The site on this target poses a mixed chemical problem. Its helices present a greasy surface, with L99, A102, L123, L126, M130, L141 and M144 among the exposed residues, but charges are scattered around it: R59, R107, K129 and K133 on the basic side, E137, D138 and E140 on the acidic side. A binder has to bury oily side chains against the first group without leaving the second poorly matched. The target is a CBS domain-containing protein from Nitrososphaera, and the binder is a 93-residue helical minibinder. Structures and changes in binding alike were computed; nothing here was measured.

Target sequence: MDKESALTTVESIMTRPPLDTAGPSKSIQDIAIQMKEKGRGGIIIVDDDAKPIGIITERDIVRKVLAEYKDPKNVRASDVMSQPLVTVGPEVHVSEASLIMAKYNIRRLPIVVDNRLTGIVTLKDLGKKMYEKSRREDPELMYMSQFPLLAQ

Starting binder sequence: DKLKELFKLVIEFAKNPNEETYDKIMDAFDEAIELYKDYEDELKEHKEVVQKKAKKFLDDDDDDDDDDIDKLMQVVIATANLIFYLLEKLKSQ

Folding the sequences together gives this model.
């Protein structure tokens, strides 16, 4: 768990601050604009203490707002966000992070230290690590692992 | 070698989901659990997640979930990263 774990923990691959977040009172209309401008499919909702309290995805907006005939300007992040939020600490190995994402069917995993959002790891990040390891350990497996890295 | 076989089986299942490959994956997990007792809990937890995800895909002959590829990719990525973690741990022992 020591020197090789430091190379394979979520901390080593996570997106670091500044992170793209929103407050719980922000309207869904403004969150949708933020998603469009930043090119992101999900936004972590943080409180005034930078504690991650939820997540909103494009799927949430379609299913919980638009499909229910709600006006996005009059709906708040706190009304739509998914809870409880699944998070991990920075010391968690990518193997466990990958399992957590599969177990809870999530694509973004917030990294938290002392209840404050410190980073975000995505399924794509974990797939890139898998691809990198496959190439080094067994080149024949690299071909077989291309599906998680479909952007290639 | 047993861990690499498990990874290959999971890739094959992702390309062509079928009950035969699913059964082989479950057997390969059981063999790994017996062989790598120091990591029994991690392997059992991973087997359970793979079993639930893969069996749901086999049991649901529905075509209304465009996310099925993503769900299989989650399983592939989790299995691969478990395997590389275990290989690193076994080398350090």
């Amino acid at each position: 768990m020591d020197k090789e774990s430091a190379l394979t923990t979520v901390e080593s691959i996570m997106t670091r601050p500044p992170l793209d977040t929103a407050g719980p009172s922000k309207s869904i209309q403004d969150i949708a604009i933020q998603m469009k401008e930043k090119g992101r499919g999900g936004i972590i909702i943080v409180d005034d203490d930078a504690k991650p309290i939820g997540i909103i995805t494009e799927r949430d907006i379609v299913r919980k707002v638009l499909a229910e005939y709600k006006d996005p300007k009059n709906v708040r992040a706190s009304d739509v966000m998914s809870q409880p939020l699944v998070t991990v600490g920075p010391e968690v190995h990518v193997s466990e992070a990958s399992l957590i994402m599969a177990k809870y069917n999530i694509r973004r995993l917030p990294i938290v230290v002392d209840n404050r959002l410190t980073g975000i790891v995505t399924l794509k990040d974990l797939g890139k690590k898998m691809y990198e390891k496959s190439r080094r350990e067994d080149p024949e497996l690299m071909y077989m692992s291309q599906f998680p890295l479909l952007a290639q | 070698d047993k861990l690499k076989e498990l990874f290959k089986l999971v890739i094959e299942f992702a390309k062509n989901p079928n009950e035969e490959t699913y059964d082989k994956i479950m057997d390969a997990f059981d063999e790994a659990i017996e062989l790598y007792k120091d990591y029994e809990d991690e392997l059992k937890e991973h087997k359970e997640v793979v079993q639930k995800k893969a069996k749901k895909f086999l049991d649901d002959d529905d075509d209304d979930d465009d996310d099925d590829i993503d769900k299989l990719m989650q399983v592939v990525i989790a299995t691969a990263n478990l395997i590389f973690y275990l290989l690193e741990k076994l080398k350090s022992q």

In the starting model, binder helix 1 set F7 against target M130, L141 and S145, while K4 paired with D138. Helix 3 rested V49 on L99, A102 and K103. Helix 4 did most of the work: I77 sat on L123, L126, G127 and M130, F84 lay against M130, K133, S134 and E137, and D67 and D70 formed salt bridges with R59 and R107. This was the first parent.

The first design carried one mutation, A78L, in binder helix 4. It was expected to weaken the complex with the target, so the parent stayed as it was. In the parent, A78 rested against target S98. With leucine there, the model gave no reliable placement of the binder, so there were no new contacts to read. The likeliest reason is size: the bulkier side chain may not have fitted where alanine did.

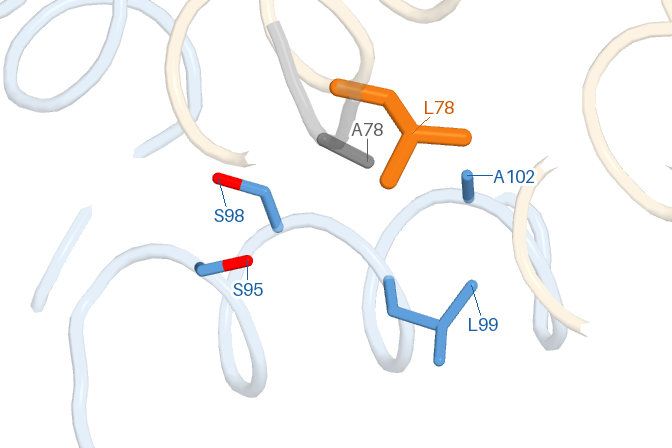
Close-up of A78L near target residues S95, S98, L99 and A102, with the old side chain in gray, the new one in orange and the target's residues in blue. Throughout, dashed lines are the polar contacts of just the one model drawn; only those that persist from model to model count as bonds in the text.

The next design combined Y39L, in a loop, with M73I, V76L and N81F in helix 4. The mutant was classified, by prediction, as affinity-reducing, and the parent was kept. Y39 had made no lasting contact, M73 had touched target P148, and V76 had only grazed M130 and P148. N81 had the most to lose, with packing on V94 and S95 and an H-bond to S98. The mutant's pose was again too uncertain to interpret, so the loss can't be assigned to any one mutation.

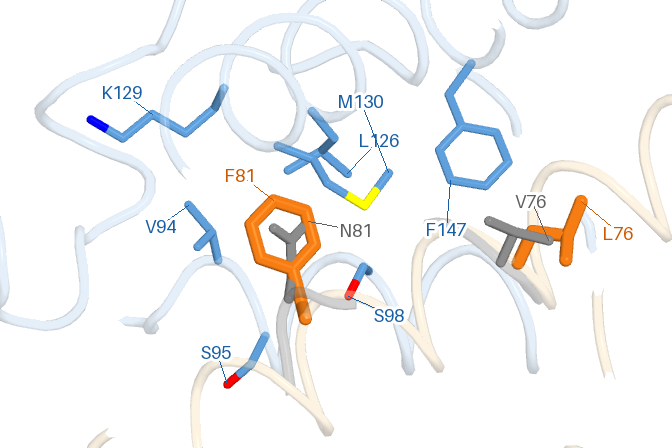
Close-up of N81F and V76L near target residues V94, S95, S98, L126, K129, M130 and F147.

Binding to the target was then examined for the M73E, Q74F design, and the predicted result was rough parity with the parent, which was retained. E73 left P148 for target F147 and L149. Q74 had packed on A102 and L123 and made an H-bond to the backbone of I106; F74 gave up that H-bond but spread over M101, A102, N105, I106, R107 and L123. The broader aromatic packing may have roughly paid for the lost polar contact.

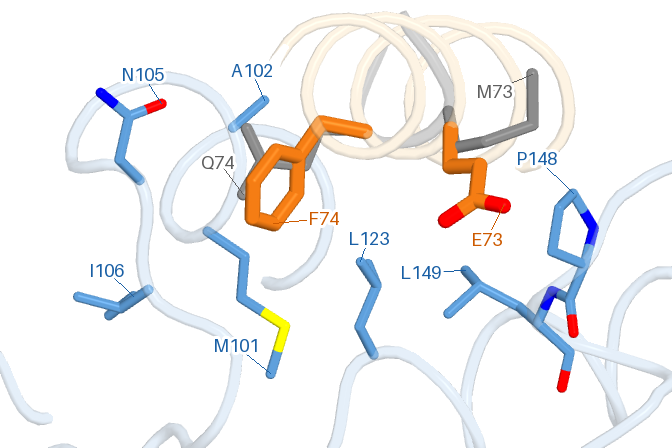
Close-up of Q74F and M73E near target residues M101, A102, N105, I106, L123, P148 and L149.

M73E came up again, this time with I69E and with Q74 left in place. This design was expected to strengthen the complex with the target, and it became the new parent. I69 had no steady target contact, and neither did E69. E73 now formed a salt bridge with target R107 and packed on L123. Opposite charges meeting at R107 offer a plausible reason, but the two mutations were not separated, so neither can claim the gain.

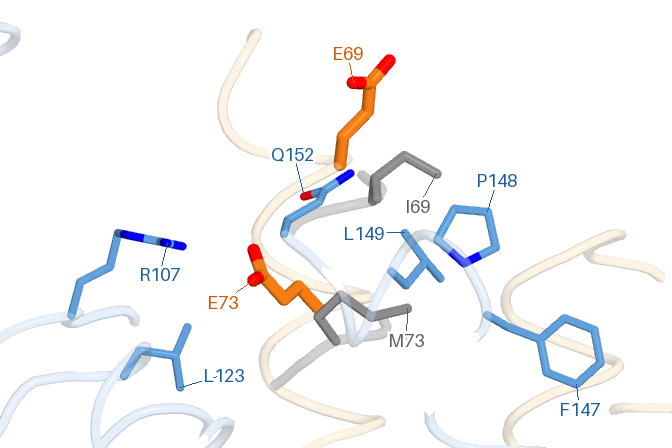
Close-up of M73E and I69E near target residues R107, L123, F147, P148, L149 and Q152.

N81L was tested alone on that parent. The mutant was classified as affinity-enhancing in the prediction, and it was carried forward. N81 had packed only on target V94 and S95. L81 kept both and added L126, K129 and M130, although neighboring V76 lost L150 and F84 lost M130. An oily side chain probably suits this largely greasy pocket better than a polar amide.

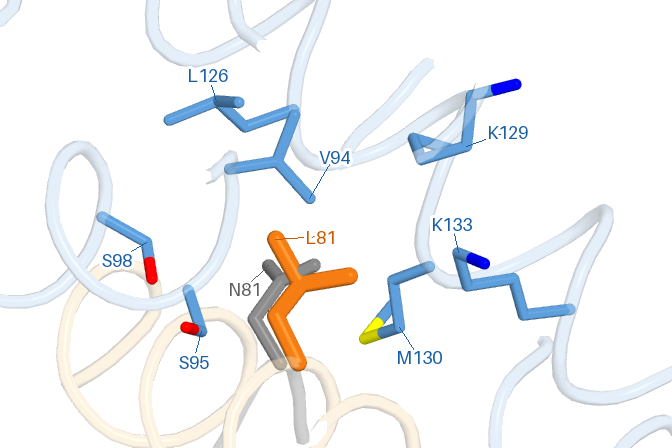
Close-up of N81L near target residues V94, S95, S98, L126, K129, M130 and K133.

Binding to the target was next examined for the K8W, K53M design, and the predicted result was a large loss relative to the parent, which stayed. K8, in helix 1, had formed a salt bridge with target E140 and packed on L141 and M144; W8 kept only M144. K53, in helix 3, had an H-bond to N105, and M53 touched nothing steadily. Losing a positive charge opposite E140 may have contributed, but the pair was tested together.

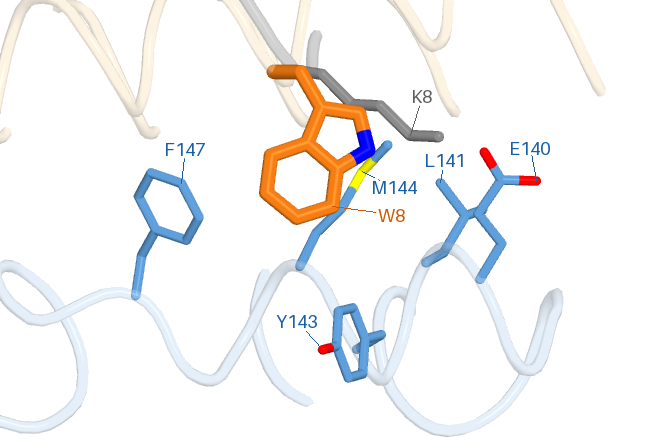
Close-up of K8W near target residues E140, L141, Y143, M144 and F147.

E73Q removed a negative charge from helix 4 and changed nothing else. It was expected to leave the complex with the target about unchanged, and the parent was retained. E73 had a salt bridge with target R107 and packed on L149, whereas Q73 merely grazed R107 and P148. The salt bridge was therefore probably worth little overall in this setting.

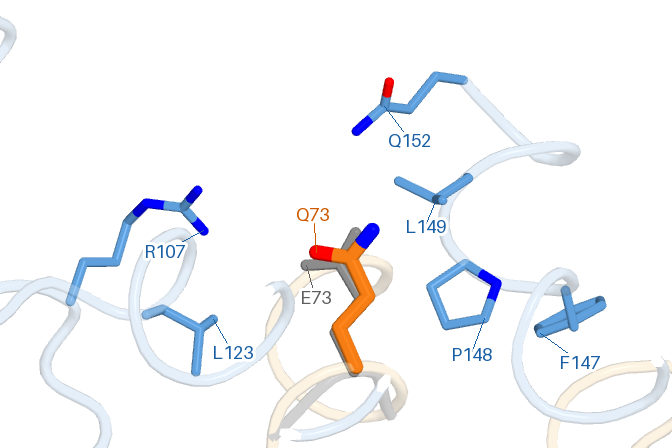
Close-up of E73Q near target residues R107, L123, F147, P148, L149 and Q152.

Four mutations followed together: F7N and I11N in helix 1, A80I and F84Q in helix 4. The mutant was classified as strongly affinity-reducing by prediction, and the parent stood. N7 still touched target L141, N11 still touched M144, and I80 still touched M130. Q84 gained H-bonds to S134 and the backbone of M130 but lost F84's packing on E137 and L141. Three of the four changes put polar groups in place of greasy ones, which may explain the loss, though their shares can't be separated.

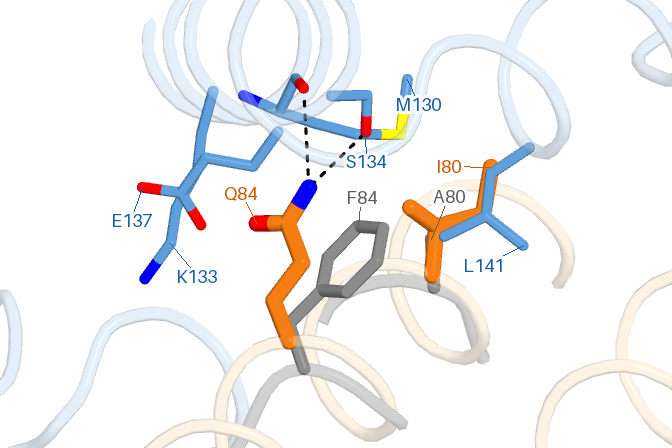
Close-up of F84Q and A80I near target residues M130, K133, S134, E137 and L141.

Binding to the target was examined for the K8R, D66A design, and the predicted result was approximate parity with the parent, which was kept. R8 preserved the salt bridge with target E140 but gave up packing on L141 and M144. D66 had only brushed R59 and R63, and A66 made no steady contact. Keeping the positive charge at position 8 may have been enough to hold the balance.

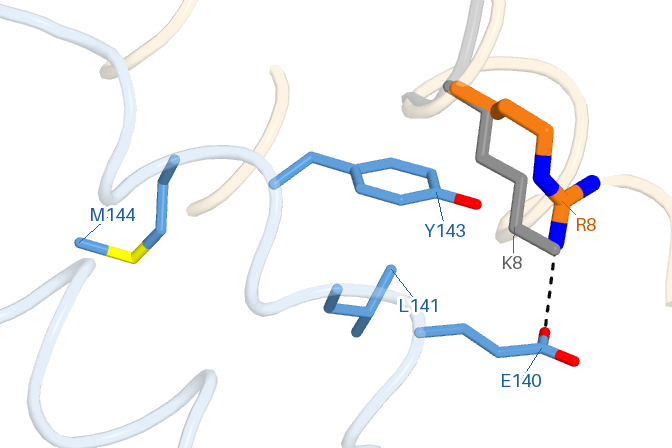
Close-up of K8R near target residues E140, L141, Y143 and M144.

K53L was then paired with E73Q. The design was expected to weaken the complex with the target, and the parent remained. L53 exchanged K53's H-bond to target N105 for packing on A102, and Q73 lost the salt bridge with R107. Since E73Q alone had been neutral, suspicion falls on K53L or on the combination, but the contacts don't settle which.

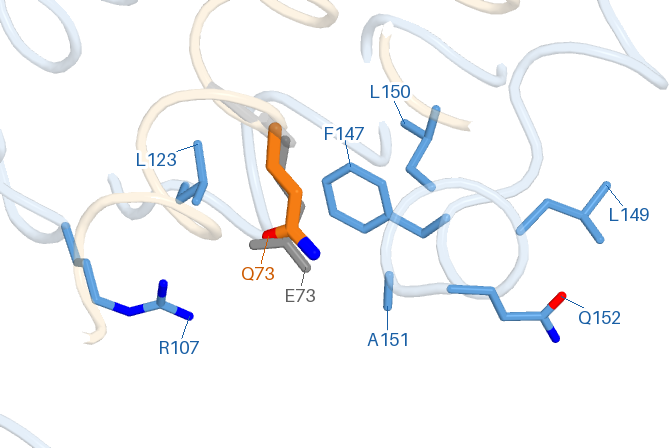
Close-up of E73Q near target residues R107, L123, F147, L149, L150, A151 and Q152.

Another design joined E42L, in helix 3, to E73Q, Q74H and A80G in helix 4. The mutant was classified as affinity-enhancing, again by prediction, and became the new parent. Position 42 had no steady contact before or after. Q73 now made an H-bond to target R107. H74 kept the H-bonds to the backbone of M101 and I106 and added packing on M101, while G80 only grazed M130. E73Q by itself had been neutral, so the gain probably came from the other changes or from the combination.

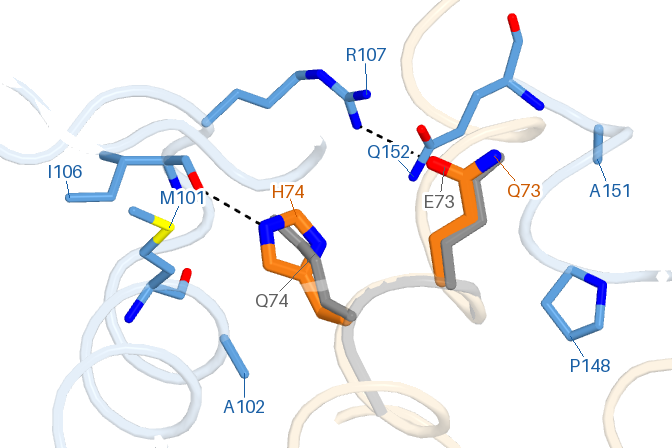
Close-up of Q74H and E73Q near target residues M101, A102, I106, R107, P148, A151 and Q152.

E88R, a single mutation, reversed a charge in helix 4. Binding to the target was examined for it, and the predicted result was a loss relative to the parent, which was retained. E88 had formed a salt bridge with target K133 and packed on S5 and A6. R88 instead placed one positive charge near another. Repulsion from K133 is the likely reason.

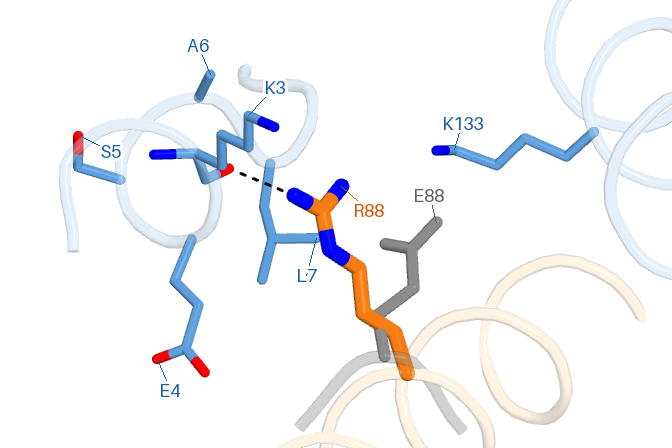
Close-up of E88R near target residues K3, E4, S5, A6, L7 and K133.

E31D, V76L and F84L were tested together. They were expected to weaken the complex with the target, and the parent stayed. Position 31 had no steady contact in either form, and L76 kept V76's packing on target M130 and P148. L84 gained M130 but lost L141, while holding K133, S134 and E137. Losing the aromatic ring may have mattered, but the grouping leaves that open.

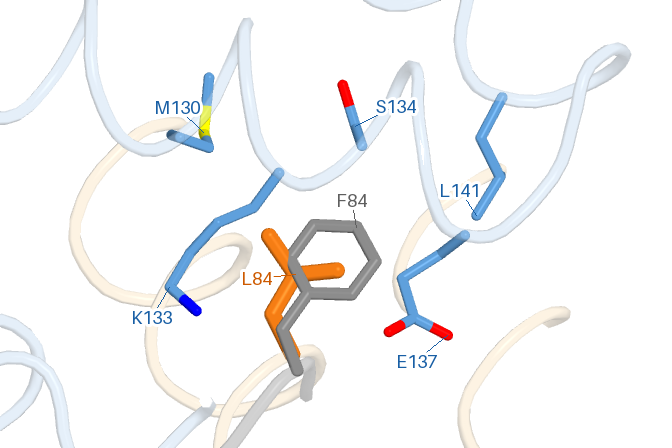
Close-up of F84L near target residues M130, K133, S134, E137 and L141.

F7L was combined with L81F. The mutant was classified as affinity-reducing by prediction, and the parent was kept. L7 held on to target L141 but lost M130. F81 touched the same residues as L81: V94, S95, L126, K129 and M130. The larger ring at 81 or the smaller side chain at 7 could be at fault, and the contacts don't distinguish them.

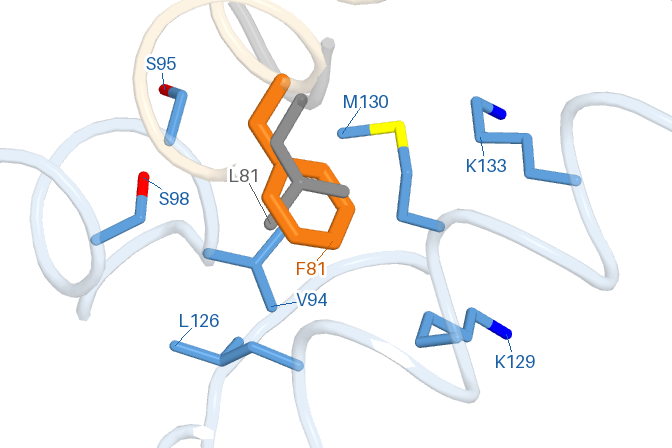
Close-up of L81F near target residues V94, S95, S98, L126, K129, M130 and K133.

K53L returned, now with D70T and K91R. Binding to the target was examined for this design, and the predicted result was a gain over the parent, so it was carried forward. L53 packed on target A102 in place of K53's H-bonds to N105 and the backbone of A102. T70 replaced D70's salt bridge with R107 by an H-bond and packing, and R91 kept K91's salt bridge with E137. Nearby, D67 exchanged R59 for an H-bond to N105. The contacts don't show which mutation helped, or why K53L fared better in this company.

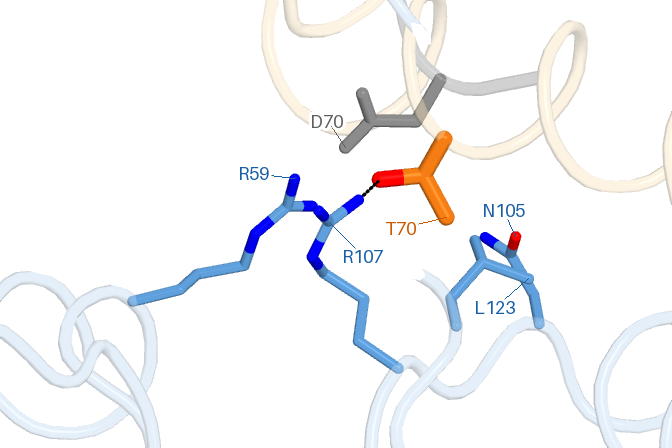
Close-up of D70T near target residues R59, N105, R107 and L123.

H74L, I77H and A78S changed three neighbors in helix 4. The design was expected to weaken the complex with the target severely, and the parent stayed. H74 had made H-bonds to target N105 and to the backbone of M101 and I106; I77 had packed on L123, L126, G127, M130 and L150; A78 had rested on S98. No trustworthy pose came back. Swapping polar and greasy side chains at 74 and 77 probably mismatched both surroundings, though the mutations weren't tested apart.

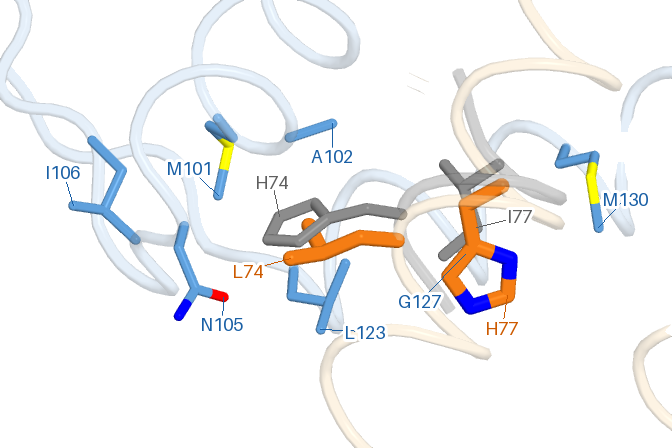
Close-up of H74L and I77H near target residues M101, A102, N105, I106, L123, G127 and M130.

The next design carried K4Y, V49L, T70H and K71N. The mutant was classified as affinity-reducing in the prediction, and the parent was kept. Y4 made an H-bond to target E137 but lost K4's salt bridge with D138. L49 lost K103, H70 reproduced T70's contacts with R107, and N71 only grazed N105. The lost charge pairing at D138 may have hurt, but four mutations moved at once.

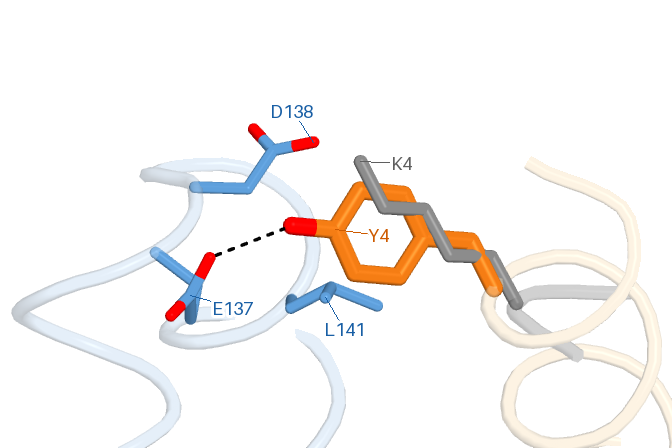
Close-up of K4Y near target residues E137, D138 and L141.

That left the K53L, D70T, K91R design as the overall best, predicted to bind far better than the starting binder. It also carries I69E, N81L, E42L, E73Q, Q74H and A80G from earlier parents.

Final binder sequence: DKLKELFKLVIEFAKNPNEETYDKIMDAFDEAIELYKDYEDLLKEHKEVVQKLAKKFLDDDDDDDDDDETKLQHVVIATGLLIFYLLEKLRSQ

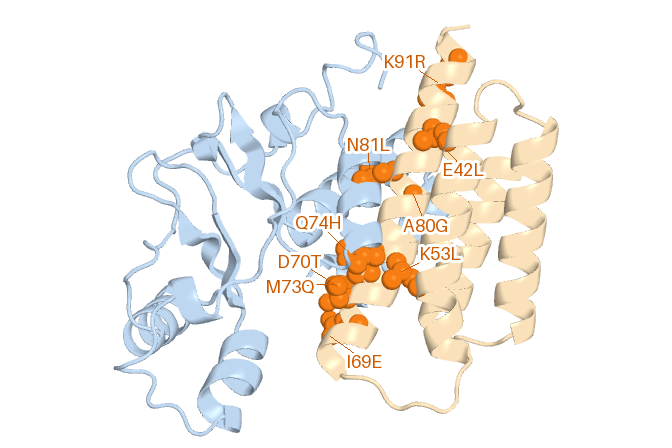
The whole final complex, with the target in pale blue, the binder in pale orange and the side chains that differ from the start as orange spheres.

Taken together, the predictions favor a binder whose fourth helix fills the target's greasy groove while its edges answer the surrounding charges. Position 81 has the clearest case: leucine against V94, L126 and M130 beat asparagine on its own, while phenylalanine appeared only in losing groups. I77 belongs to the same oily core, and F7, I11 and F84 extend it toward M130, L141 and M144. Polar replacements at these four positions appeared only in designs with large predicted losses, though always in groups. Position 78, beside S98, favors alanine; leucine alone was worse, and serine was tried only in a losing group.

Around that core, charge matters unevenly. Position 88 favors glutamate facing K133, and a positive charge there should be avoided. Position 8 tolerates lysine or arginine opposite E140. Lysine at 4, near D138, and a basic residue at 91, near E137, fit the same logic with less direct support. Near R107, a formal negative charge seems unnecessary: glutamine matched glutamate at 73, and threonine at 70 came in with a winning group. Position 74 favors a side chain that can form H-bonds with the backbone of M101 and I106, with histidine in the best design, although phenylalanine in one pair was about neutral. Position 53 carries a caution, since leucine lost in one background and was part of a gain in another.